# Antibody Fv substitutions against a Streptomyces helix-turn-helix regulator

The target, a Streptomyces helix-turn-helix transcriptional regulator (possibly one domain of it): MPRVIPPDPRLLERRRRIAAQIRAARLHANLSQQDVIRRTGMDRSAYQDVEAGRTSPLLDNLLRISDAIGVPLSDLVREEGPPASGSP

The starting Fv: VH: QVQLVQSEAEVKKPGSSVKVSCKASGGTFNNYDISWVRQAPGQGLEWMGGIIPIFGTTNYAQKFQGRVTITADKSTSTAYMELSSLRSEDTAVYYCARGMIITPGLQPLGMDYWGQGTLVTVSS VL: DIQMTQSPSSLSASVGDRVTITCRASQSVKELLNWYQQKPGKAPKLLIYALDFLRSGVPSRFSGSGSGTDFTLTISSLQPEDFATYYCQQAASSRLTFGQGTKVEIK

A model of the two together, with the target as the first chain:
């Protein structure tokens, strides 16, 4: 039975920011969600869940998305380092 | 925690200039877009321009092009907005705000931290 | 520059009401639309970014929707702390612009 570790609120916030960055990058590349779905071969609902921040995609799917949009993965996942100590 | 602390309120005469500072603490400065937004009494928000300190790239609203200069000092984590040729209608609270990082050269997703605002009063 | 027009300019509502505020862009801003809340004497606060992403700590009664040129902020059940002025702001252009604001007042 696979073990699911529930994400903490800070992890969920970071996921949503990354998802928003993916959406912004796609839109700036003048691509529809369908364009990225076609280029990646991902299931439609799976891609939509990634872009909505509802799921944590496998690394390979992030790499396929970066290729489909035409930006390096680092541009999609860029964020500041860990927060100041003590934040839940 | 990210904080943006702005310089104190100023009273200026028409035709002069004002330079408002915005010091960032509690996070990185260089990679974030720093925007300047003003609000005249009883009025809405008005974006003036912004800077990305690591690249030094600036962008200005058309209305303020030629009157506004936005700069950044990476060594002190401080952004500055200078508005010249002041008129009475420039009386406003001036805010600095940090945009969210996404990709160099792209617009920020939104302004997630704001300074406390600096009141600039222009009176004859 | 892209003009952002909000409606209504103001509204009166009671606690518990469903409130909708619209924002219209003069040209497509796709889904790159943000919403801010501002209370008197305070700096604006980001509520929603990139169309429908709630900022951390923003209650789930707030939601954003729309596409292209027509956008809506919805408060599903208005609370006493929600009486404020709300602004939309596009981030599709390098020259950012705000709507003129919508003031939500207690009835």
């Amino acid at each position: 039975m696979p073990r699911v570790i529930p994400p903490d609120p800070r992890l969920l916030e970071r996921r949503r920011r990354i998802a928003a960055q993916i959406r912004a990058a796609r839109l700036h590349a003048n691509l529809s969600q369908q364009d990225v779905i076609r280029r990646t071969g991902m299931d439609r609902s799976a891609y939509q869940d990634v872009e909505a921040g509802r799921t944590s995609p496998l690394l390979d799917n992030l790499l396929r998305i970066s290729d489909a949009i035409g930006v390096p993965l680092s541009d999609l996942v860029r964020e500041e380092g860990p927060p100041a100590s003590g934040s839940p | 925690q990210v904080q943006l602390v702005q310089s104190e309120a100023e009273v200026k005469k028409p035709g002069s200039s004002v330079k408002v500072s915005c010091k960032a603490s509690g996070g990185t400065f260089n990679n974030y877009d720093i925007s300047w937004v003003r609000q005249a009494p009883g009025q809405g928000l008005e974006w003036m321009g912004g800077i990305i300190p690591i690249f030094g790239t600036t962008n200005y609203a058309q209305k303020f092009q030629g009157r506004v200069t936005i700069t950044a000092d990476k060594s002190t984590s401080t952004a500055y907005m200078e508005l010249s040729s002041l008129r009475s209608e420039d009386t406003a609270v001036y805010y600095c705000a940090r945009g969210m990082i996404i990709t160099p050269g792209l617009q920020p997703l939104g302004m997630d931290y704001w300074g406390q605002g600096t009141l600039v009063t222009v009176s004859s | 520059d892209i003009q952002m027009t909000q409606s209504p300019s103001s509204l009166s509502a009671s606690v518990g009401d469903r409130v909708t505020i619209t924002c219209r862009a003069s040209q497509s801003v796709k889904e790159l639309l943000n919403w801010y809340q501002q209370k008197p004497g305070k700096a604006p606060k980001l509520l929603i970014y990139a169309l429908d992403f709630l900022r951390s700590g923003v209650p789930s009664r707030f939601s954003g929707s729309g596409s292209g040129t027509d956008f809506t902020l919805t408060i599903s059940s208005l609370q006493p702390e929600d009486f404020a002025t709300y602004y939309c702001q596009q981030a599709a252009s390098s020259r950012l612009t705000f709507g003129q604001g919508t003031k939500v007042e207690i009835k």

The site covers a helical face from E13 to H28, the helical residues E51, A52 and D75, and loop residues N30, G53 and R78 to E80. Binder residues are marked HC (heavy chain) or LC (light chain), and unmarked residues are the target's. Numbering is sequential along each chain. All structures and effects on binding here are computed predictions, not measurements.

## Contacts around R17, A20 and E80

Trial 1 is HC D112S + LC S56T. HC D112, in CDR-H3, forms a salt bridge with R17, and LC S56, in CDR-L2, rests against E13. Relative to the running best, still the starting design, the pair greatly weakens the predicted association. The variant has no reliable placement on the target. Serine cannot balance the arginine's charge, a plausible cause, though the added threonine methyl may also matter.

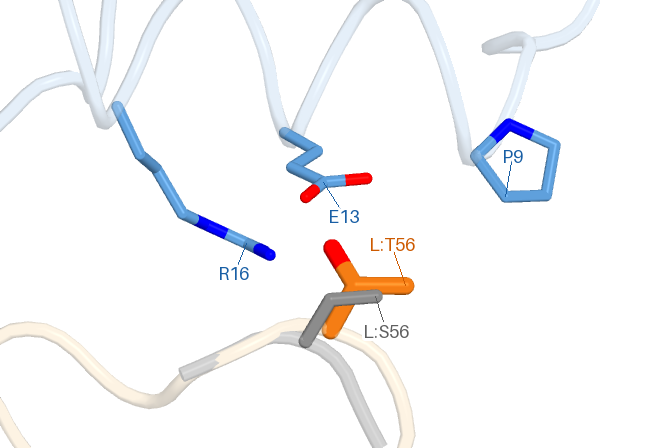
LC S56T near P9, E13 and R16, with the old side chain in gray, the new one in orange and target residues in blue. The close-ups each come from a single predicted structure, whose polar contacts are dashed; the text counts only contacts that most of the models share.

In trial 2, consider HC L109F + LC A92V. HC L109, in CDR-H3, lies against A20, and LC A92, in CDR-L3, grazes H28. The pair tends to worsen predicted binding. The phenylalanine reaches both A20 and Q21, but the valine makes no lasting contact, and HC T103 loses its hydrogen bond to the D75 backbone. The larger ring may shift CDR-H3, giving up one contact to make another.

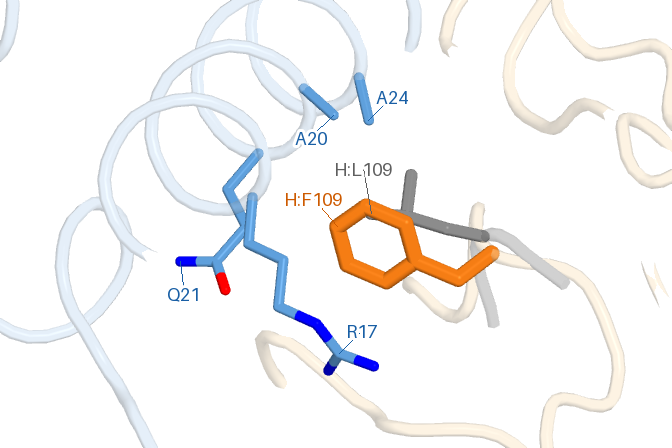
HC L109F with R17, A20, Q21 and A24.

Trial 3 makes HC T28Y + LC L32P. HC T28, in CDR-H1, only brushes E80, while LC L32, in CDR-L1, covers A24, L27 and H28. Judged against the running best, the predicted effect on binding is a large reduction. No dependable pose emerges. Proline is the likelier culprit, since it removes a broad nonpolar contact and constrains the loop backbone.

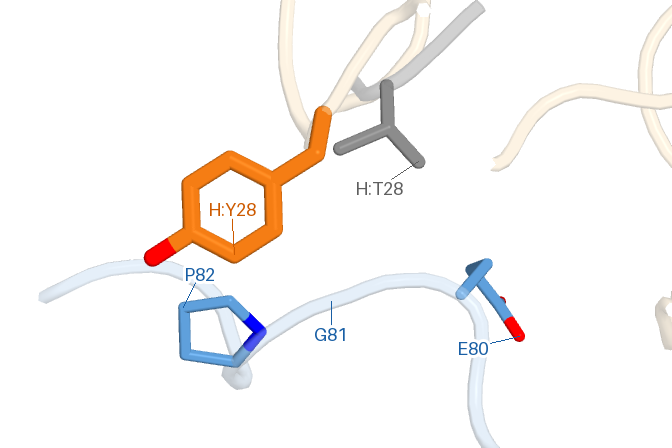
HC T28Y beside E80, G81 and P82.

Trial 4 tries LC Y49V + LC R55I. The framework residue LC Y49 sits against A20, and LC R55, in CDR-L2, is close to the like-charged R17. Binding drops, per model. The valine hardly reaches A20, and the isoleucine has no steady partner. HC V2, HC N31 and HC Q107 gain contacts with E80, R78 and H28, respectively. However, HC M100 leaves R17, and HC T103 and LC K30 lose their hydrogen bonds to the target backbone. Any relief of charge repulsion seems outweighed by this rearrangement.

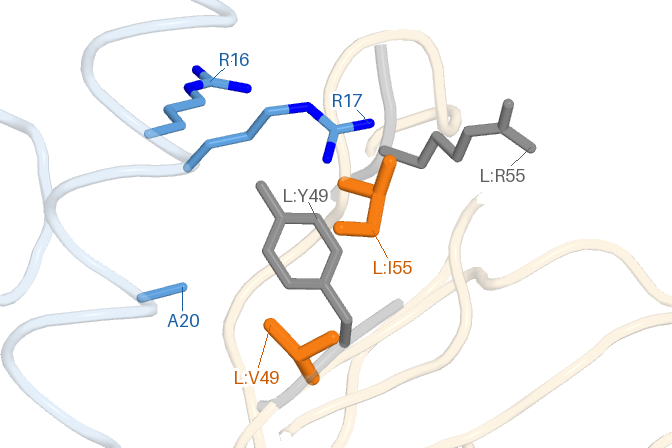
LC Y49V + LC R55I with R16, R17 and A20.

## The light chain at R23, L27 and N30

Trial 5 is LC K30V + LC L51Y. LC K30, in CDR-L1, lies along L27 and hydrogen-bonds to its backbone and to N30. LC L51, in CDR-L2, just skims R23. This variant should bind much less tightly than the running best. Its position on the target is uncertain. Valine lacks both the reach and the hydrogen-bonding tip of lysine, and the bulky tyrosine may add strain.

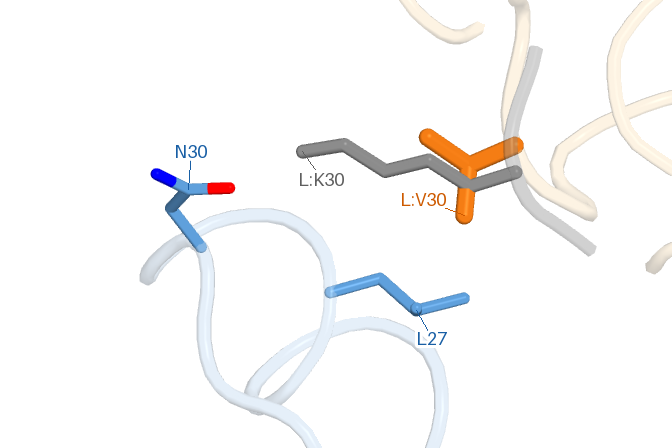
LC K30V next to L27 and N30.

Trial 6 pairs LC K30Q + LC A50R. Besides the lysine's bonds to L27 and N30, this involves LC A50 in CDR-L2, whose backbone hydrogen-bonds to R23. Once both are in the sequence, predicted affinity is far lower. The model finds no convincing pose. Glutamine is shorter than lysine and uncharged, and the new arginine would put a large positive side chain beside R23. Either could be responsible.

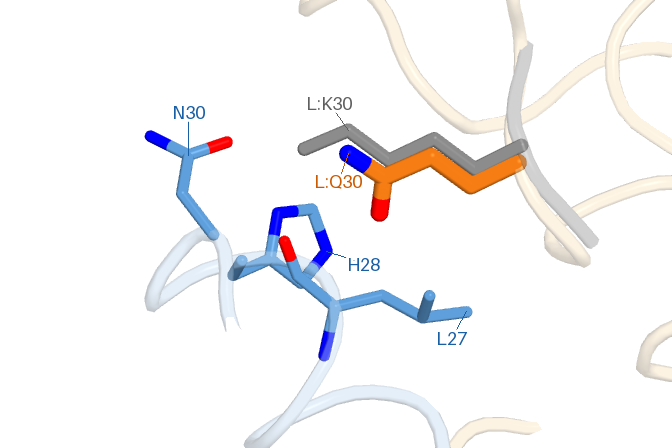
LC K30Q, laid onto the earlier design's pose, with L27, H28 and N30.

## The heavy chain from D75 to E80

Trial 7 makes HC G27W + HC T103V. HC G27, in CDR-H1, grazes E80. HC T103, in CDR-H3, rests on D75 and hydrogen-bonds to its backbone. Relative to the running best, the pair strengthens the predicted association, and both substitutions are carried forward. The tryptophan still only grazes E80. The valine stays against D75 without the hydrogen bond, and HC P104 joins it there. HC R98 loses its salt bridge with E80, while LC R55 is no longer close to R17. Valine keeps threonine's branched shape, so snug packing may matter more here than the hydroxyl, though neither substitution is tested alone.

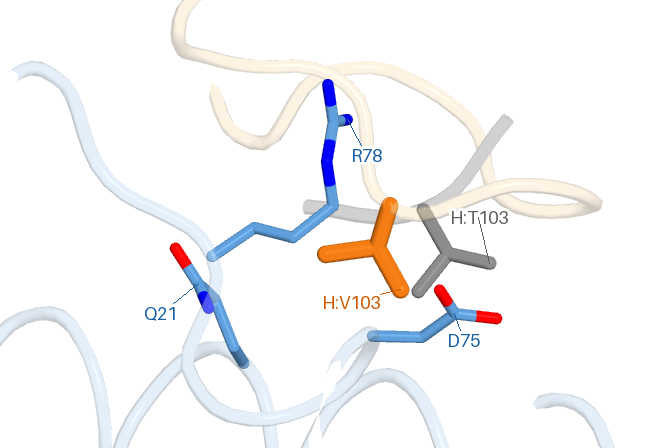
HC T103V with Q21, D75 and R78.

For trial 8, consider HC I101G + LC L51A. HC I101, in CDR-H3, lies against R78 and E79, while LC L51 has only its light touch on R23. The pair tends to worsen predicted binding sharply. No trustworthy pose results. Glycine removes the side chain that meets the target loop and probably loosens CDR-H3, and the alanine may carry a cost of its own.

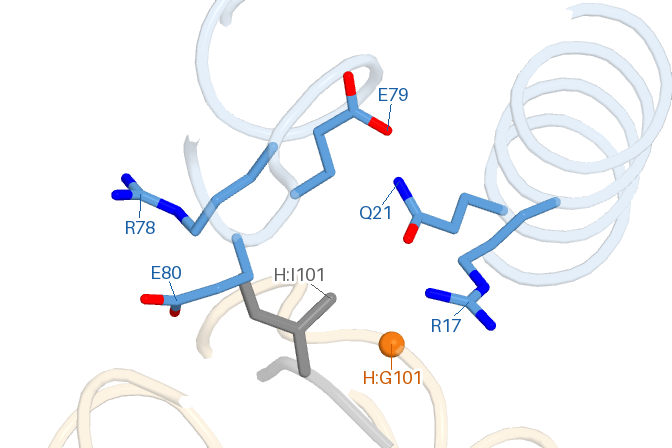
HC I101G among R17, Q21, R78, E79 and E80.

## The helical face from R16 to H28

Trial 9 is LC L32A + LC F53W. LC L32 covers A24 and L27, and LC F53, in CDR-L2, nestles among R16, A19, A20, R23 and A52. The computed effect on binding, against the running best, is a steep reduction. The variant cannot be placed with confidence. Alanine probably leaves a gap over the helix, while tryptophan may be too large for a niche that phenylalanine fills.

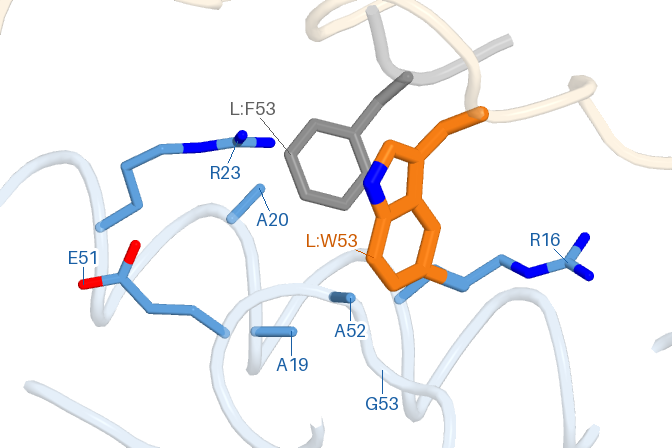
LC F53W with R16, A19, A20, R23 and A52.

Trial 10 tries HC L106A + HC Q107L in CDR-H3. HC L106 lies across A24, A25 and H28, whereas HC Q107 has no steady contact. Binding falls, per model. Neither new residue holds on to the target, although HC L109 gains Q21. The target's small alanines expose a surface that a leucine can cover, and a leucine one position along apparently cannot stand in.

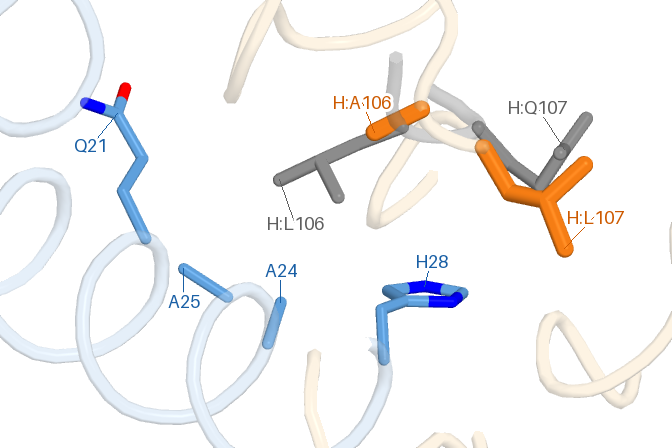
HC L106A + HC Q107L near Q21, A24, A25 and H28.

Trial 11 combines HC M100F + LC L51A. HC M100, in CDR-H3, lies along R17, and LC L51 brushes R23. The variant is expected to bind far less tightly than the running best. The phenylalanine keeps the R17 contact, but the alanine loses touch with the target. HC Y32 gains a hydrogen bond to the E80 backbone, HC I101 reaches Q21 and HC L109 reaches A24, while LC K30 loses its bond to N30. These shifts do not explain so large a drop.

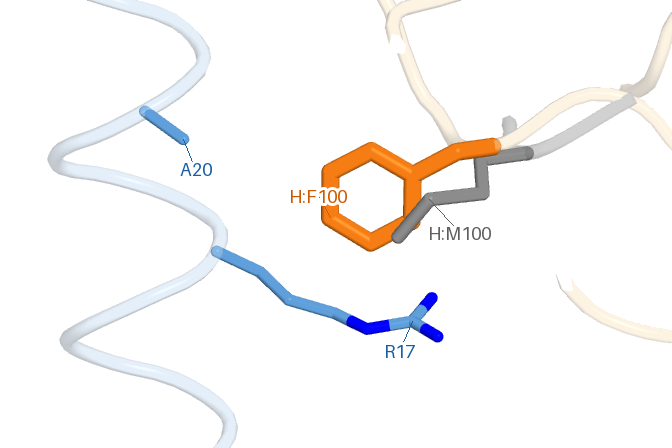
HC M100F beside R17 and A20.

Trial 12 makes LC L32I + LC A92S. LC L32 spans A24 and L27, and LC A92 now has no stable contact. With both in the sequence, predicted affinity is lower. The isoleucine keeps A24 but loses L27, and the serine finds no partner. Nearby LC E31 loses its salt bridge with R23, though it also escapes the like-charged E51. Shape seems to matter as well as hydrophobicity, since isoleucine branches closer to the backbone than leucine.

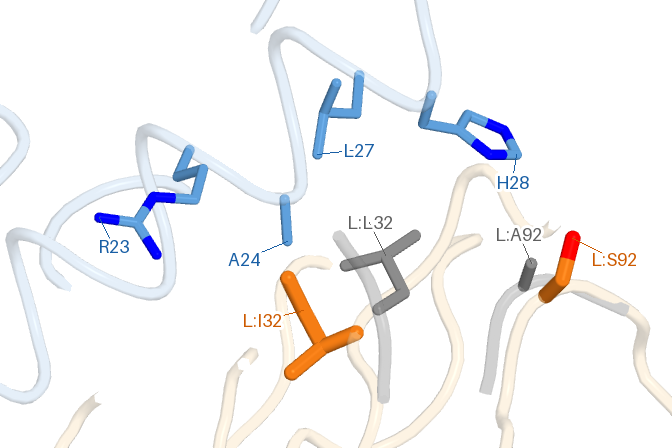
LC L32I + LC A92S with R23, A24, L27 and H28.

Trial 13 is LC Y49Q + LC A92D. LC Y49 rests on A20, and LC A92 is not in steady contact. Relative to the running best, the pair severely weakens the modelled association. The pose becomes unreliable. Glutamine, like valine earlier, probably cannot replace the flat ring over A20, and the aspartate adds a charge with no evident partner.

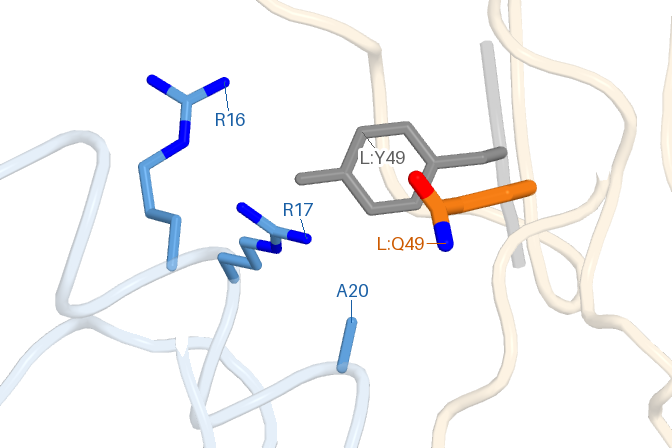
LC Y49Q with R16, R17 and A20.

## CDR-H3 and CDR-L2 on either side of the site

In trial 14, consider HC V103E + LC S56H. HC V103 sits against D75, and LC S56 against E13. The pair tends to make predicted binding much worse. No clear binding mode is found. A glutamate beside D75 would bring negative charges together, and histidine may crowd E13.

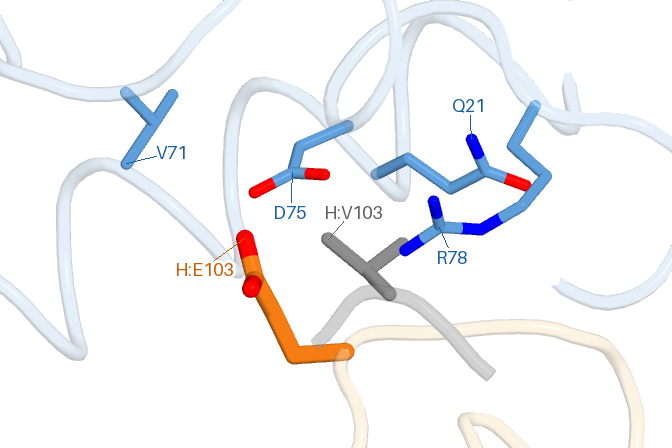
HC V103E with Q21, V71, D75 and R78.

Trial 15 makes HC F55S + LC A50T. HC F55, in CDR-H2, has no steady target contact, and LC A50 hydrogen-bonds to R23 through its backbone. Judged against the running best, the predicted effect on binding is an improvement, and both are carried forward. The serine also stays clear of the target. The threonine keeps the backbone bond and now presses against R23 too. A modest, uncharged enlargement plausibly fits where arginine may not, although an indirect contribution from the serine remains possible.

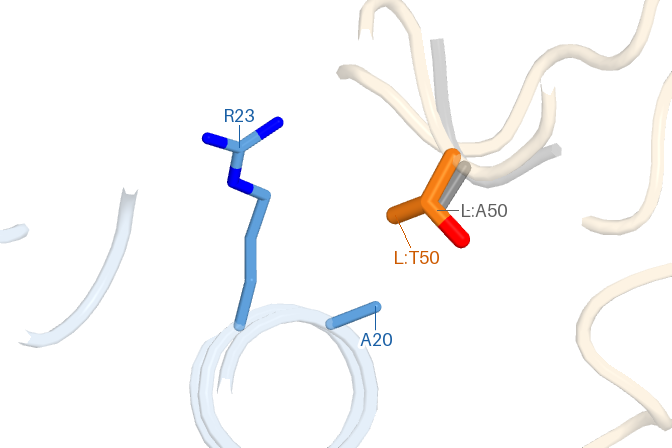
LC A50T beside A20 and R23.

Trial 16 tries HC L106E + LC F53K. HC L106 covers A24, A25 and H28, and LC F53 occupies its niche among R16, A19, A20, R23 and A52. Binding drops steeply, per model. The variant has no well-defined pose. Both substitutions put charges against alanine-rich surfaces, and the lysine would probably also be repelled by R16 and R23.

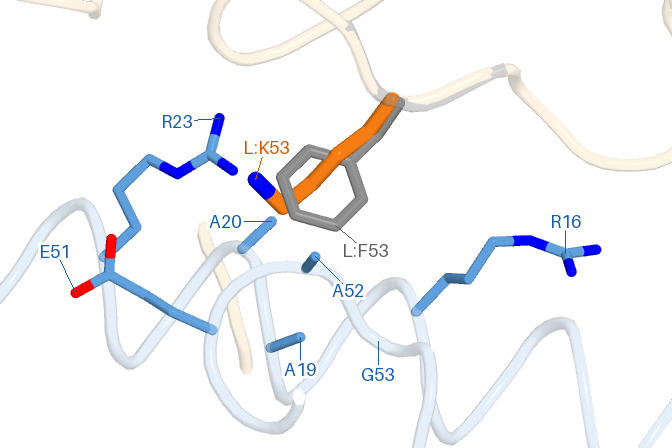
LC F53K, laid onto the earlier design's pose, with R16, A19, A20, R23 and A52.

## Heavy-chain loops at D75, R78 and E80

Trial 17 is HC T28L + HC P104M. In the running best, HC T28 hydrogen-bonds to E80 through both backbone and side chain, and HC P104, in CDR-H3, rests on D75. The variant should bind less tightly. The leucine merely grazes E80, and the methionine only skims D75 and R78. HC Y32 gains a bond to the E80 backbone and HC I101 reaches Q21. However, HC N31 loses its hydrogen bond to R78, HC L106 leaves A24, and HC R98 nears the like-charged R17. Losing the hydroxyl and the proline's rigidity could each contribute.

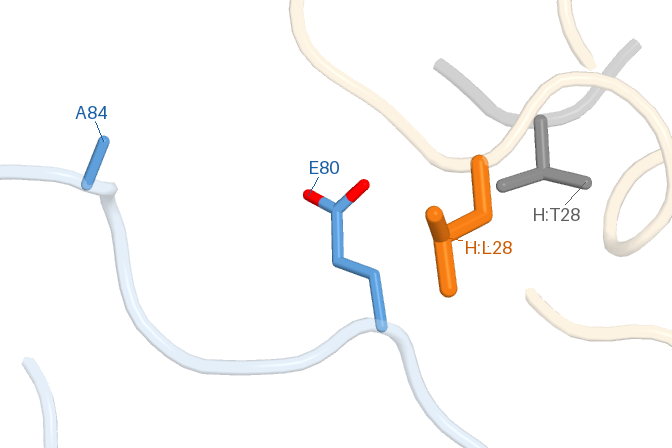
HC T28L with E80 and A84.

Trial 18 pairs HC P104T + LC L51A. HC P104 lies against D75, and LC L51 lightly touches R23. Once these are in the sequence, computed affinity is far lower. The threonine contacts R78 instead of D75, and the alanine has no lasting contact. HC N31 and HC I101 lose R78, the latter gaining Q21. HC M100 trades its packing against R17 for a backbone hydrogen bond, and HC R98 approaches R17. Proline may be needed to hold CDR-H3 in shape. Yet every variant that replaces LC L51 fares far worse, so that leucine may support CDR-L2 more than its slight contact suggests.

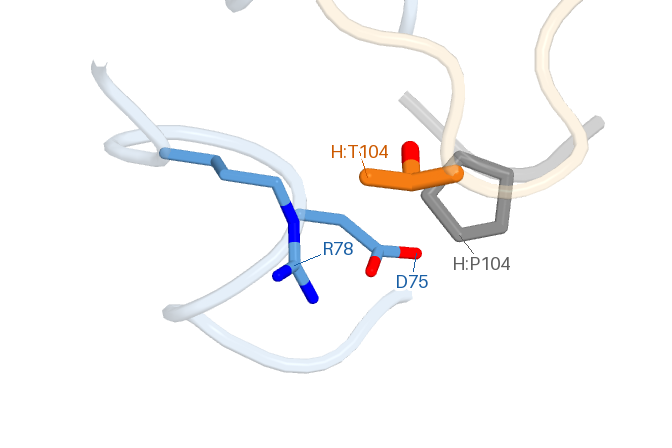
HC P104T beside D75 and R78.

## The resulting interface

The best design overall comes from trial 15 and carries HC G27W + HC F55S + HC T103V + LC A50T. It is predicted to bind far better than the start, with a confidently modelled interface.

Its sequence: VH: QVQLVQSEAEVKKPGSSVKVSCKASGWTFNNYDISWVRQAPGQGLEWMGGIIPISGTTNYAQKFQGRVTITADKSTSTAYMELSSLRSEDTAVYYCARGMIIVPGLQPLGMDYWGQGTLVTVSS VL: DIQMTQSPSSLSASVGDRVTITCRASQSVKELLNWYQQKPGKAPKLLIYTLDFLRSGVPSRFSGSGSGTDFTLTISSLQPEDFATYYCQQAASSRLTFGQGTKVEIK

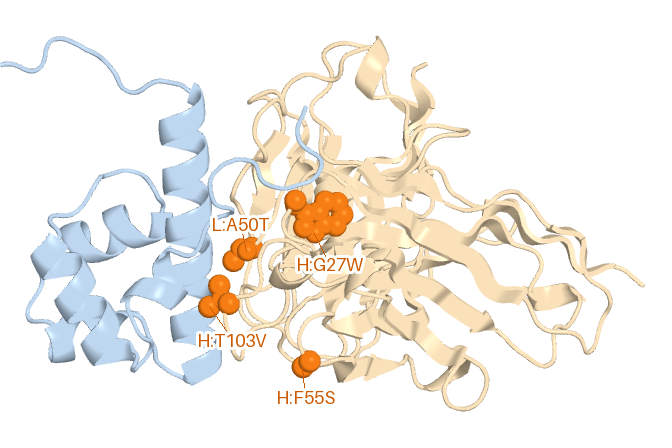
The whole final complex, with the target in pale blue, the binder in pale orange and side chains that differ from the start as orange spheres.

Because substitutions come in pairs, preferences at single positions are inferences. The predictions favor well-fitted nonpolar cover for the alanine-rich helix: LC Y49 and LC F53 around A20, LC L32 over A24 and L27, and HC L106 and HC L109 from CDR-H3. Around this core they favor long lysine at LC 30 for L27 and N30, acidic LC E31 and LC D52 for R23, and compact threonine at LC 50. Near R17, they support keeping HC M100 and HC D112, the latter a salt-bridge partner in the starting design.

Toward the target's C-terminus, the predictions favor HC I101 against R78 and E79, HC V103 and HC P104 against D75, and hydrogen bonds from HC T28 to E80 and HC N31 to R78. They disfavor shrinking or charging the nonpolar core, enlarging LC F53 or LC S56, placing like charges beside R23 or D75, and replacing LC L51 merely because it makes little contact.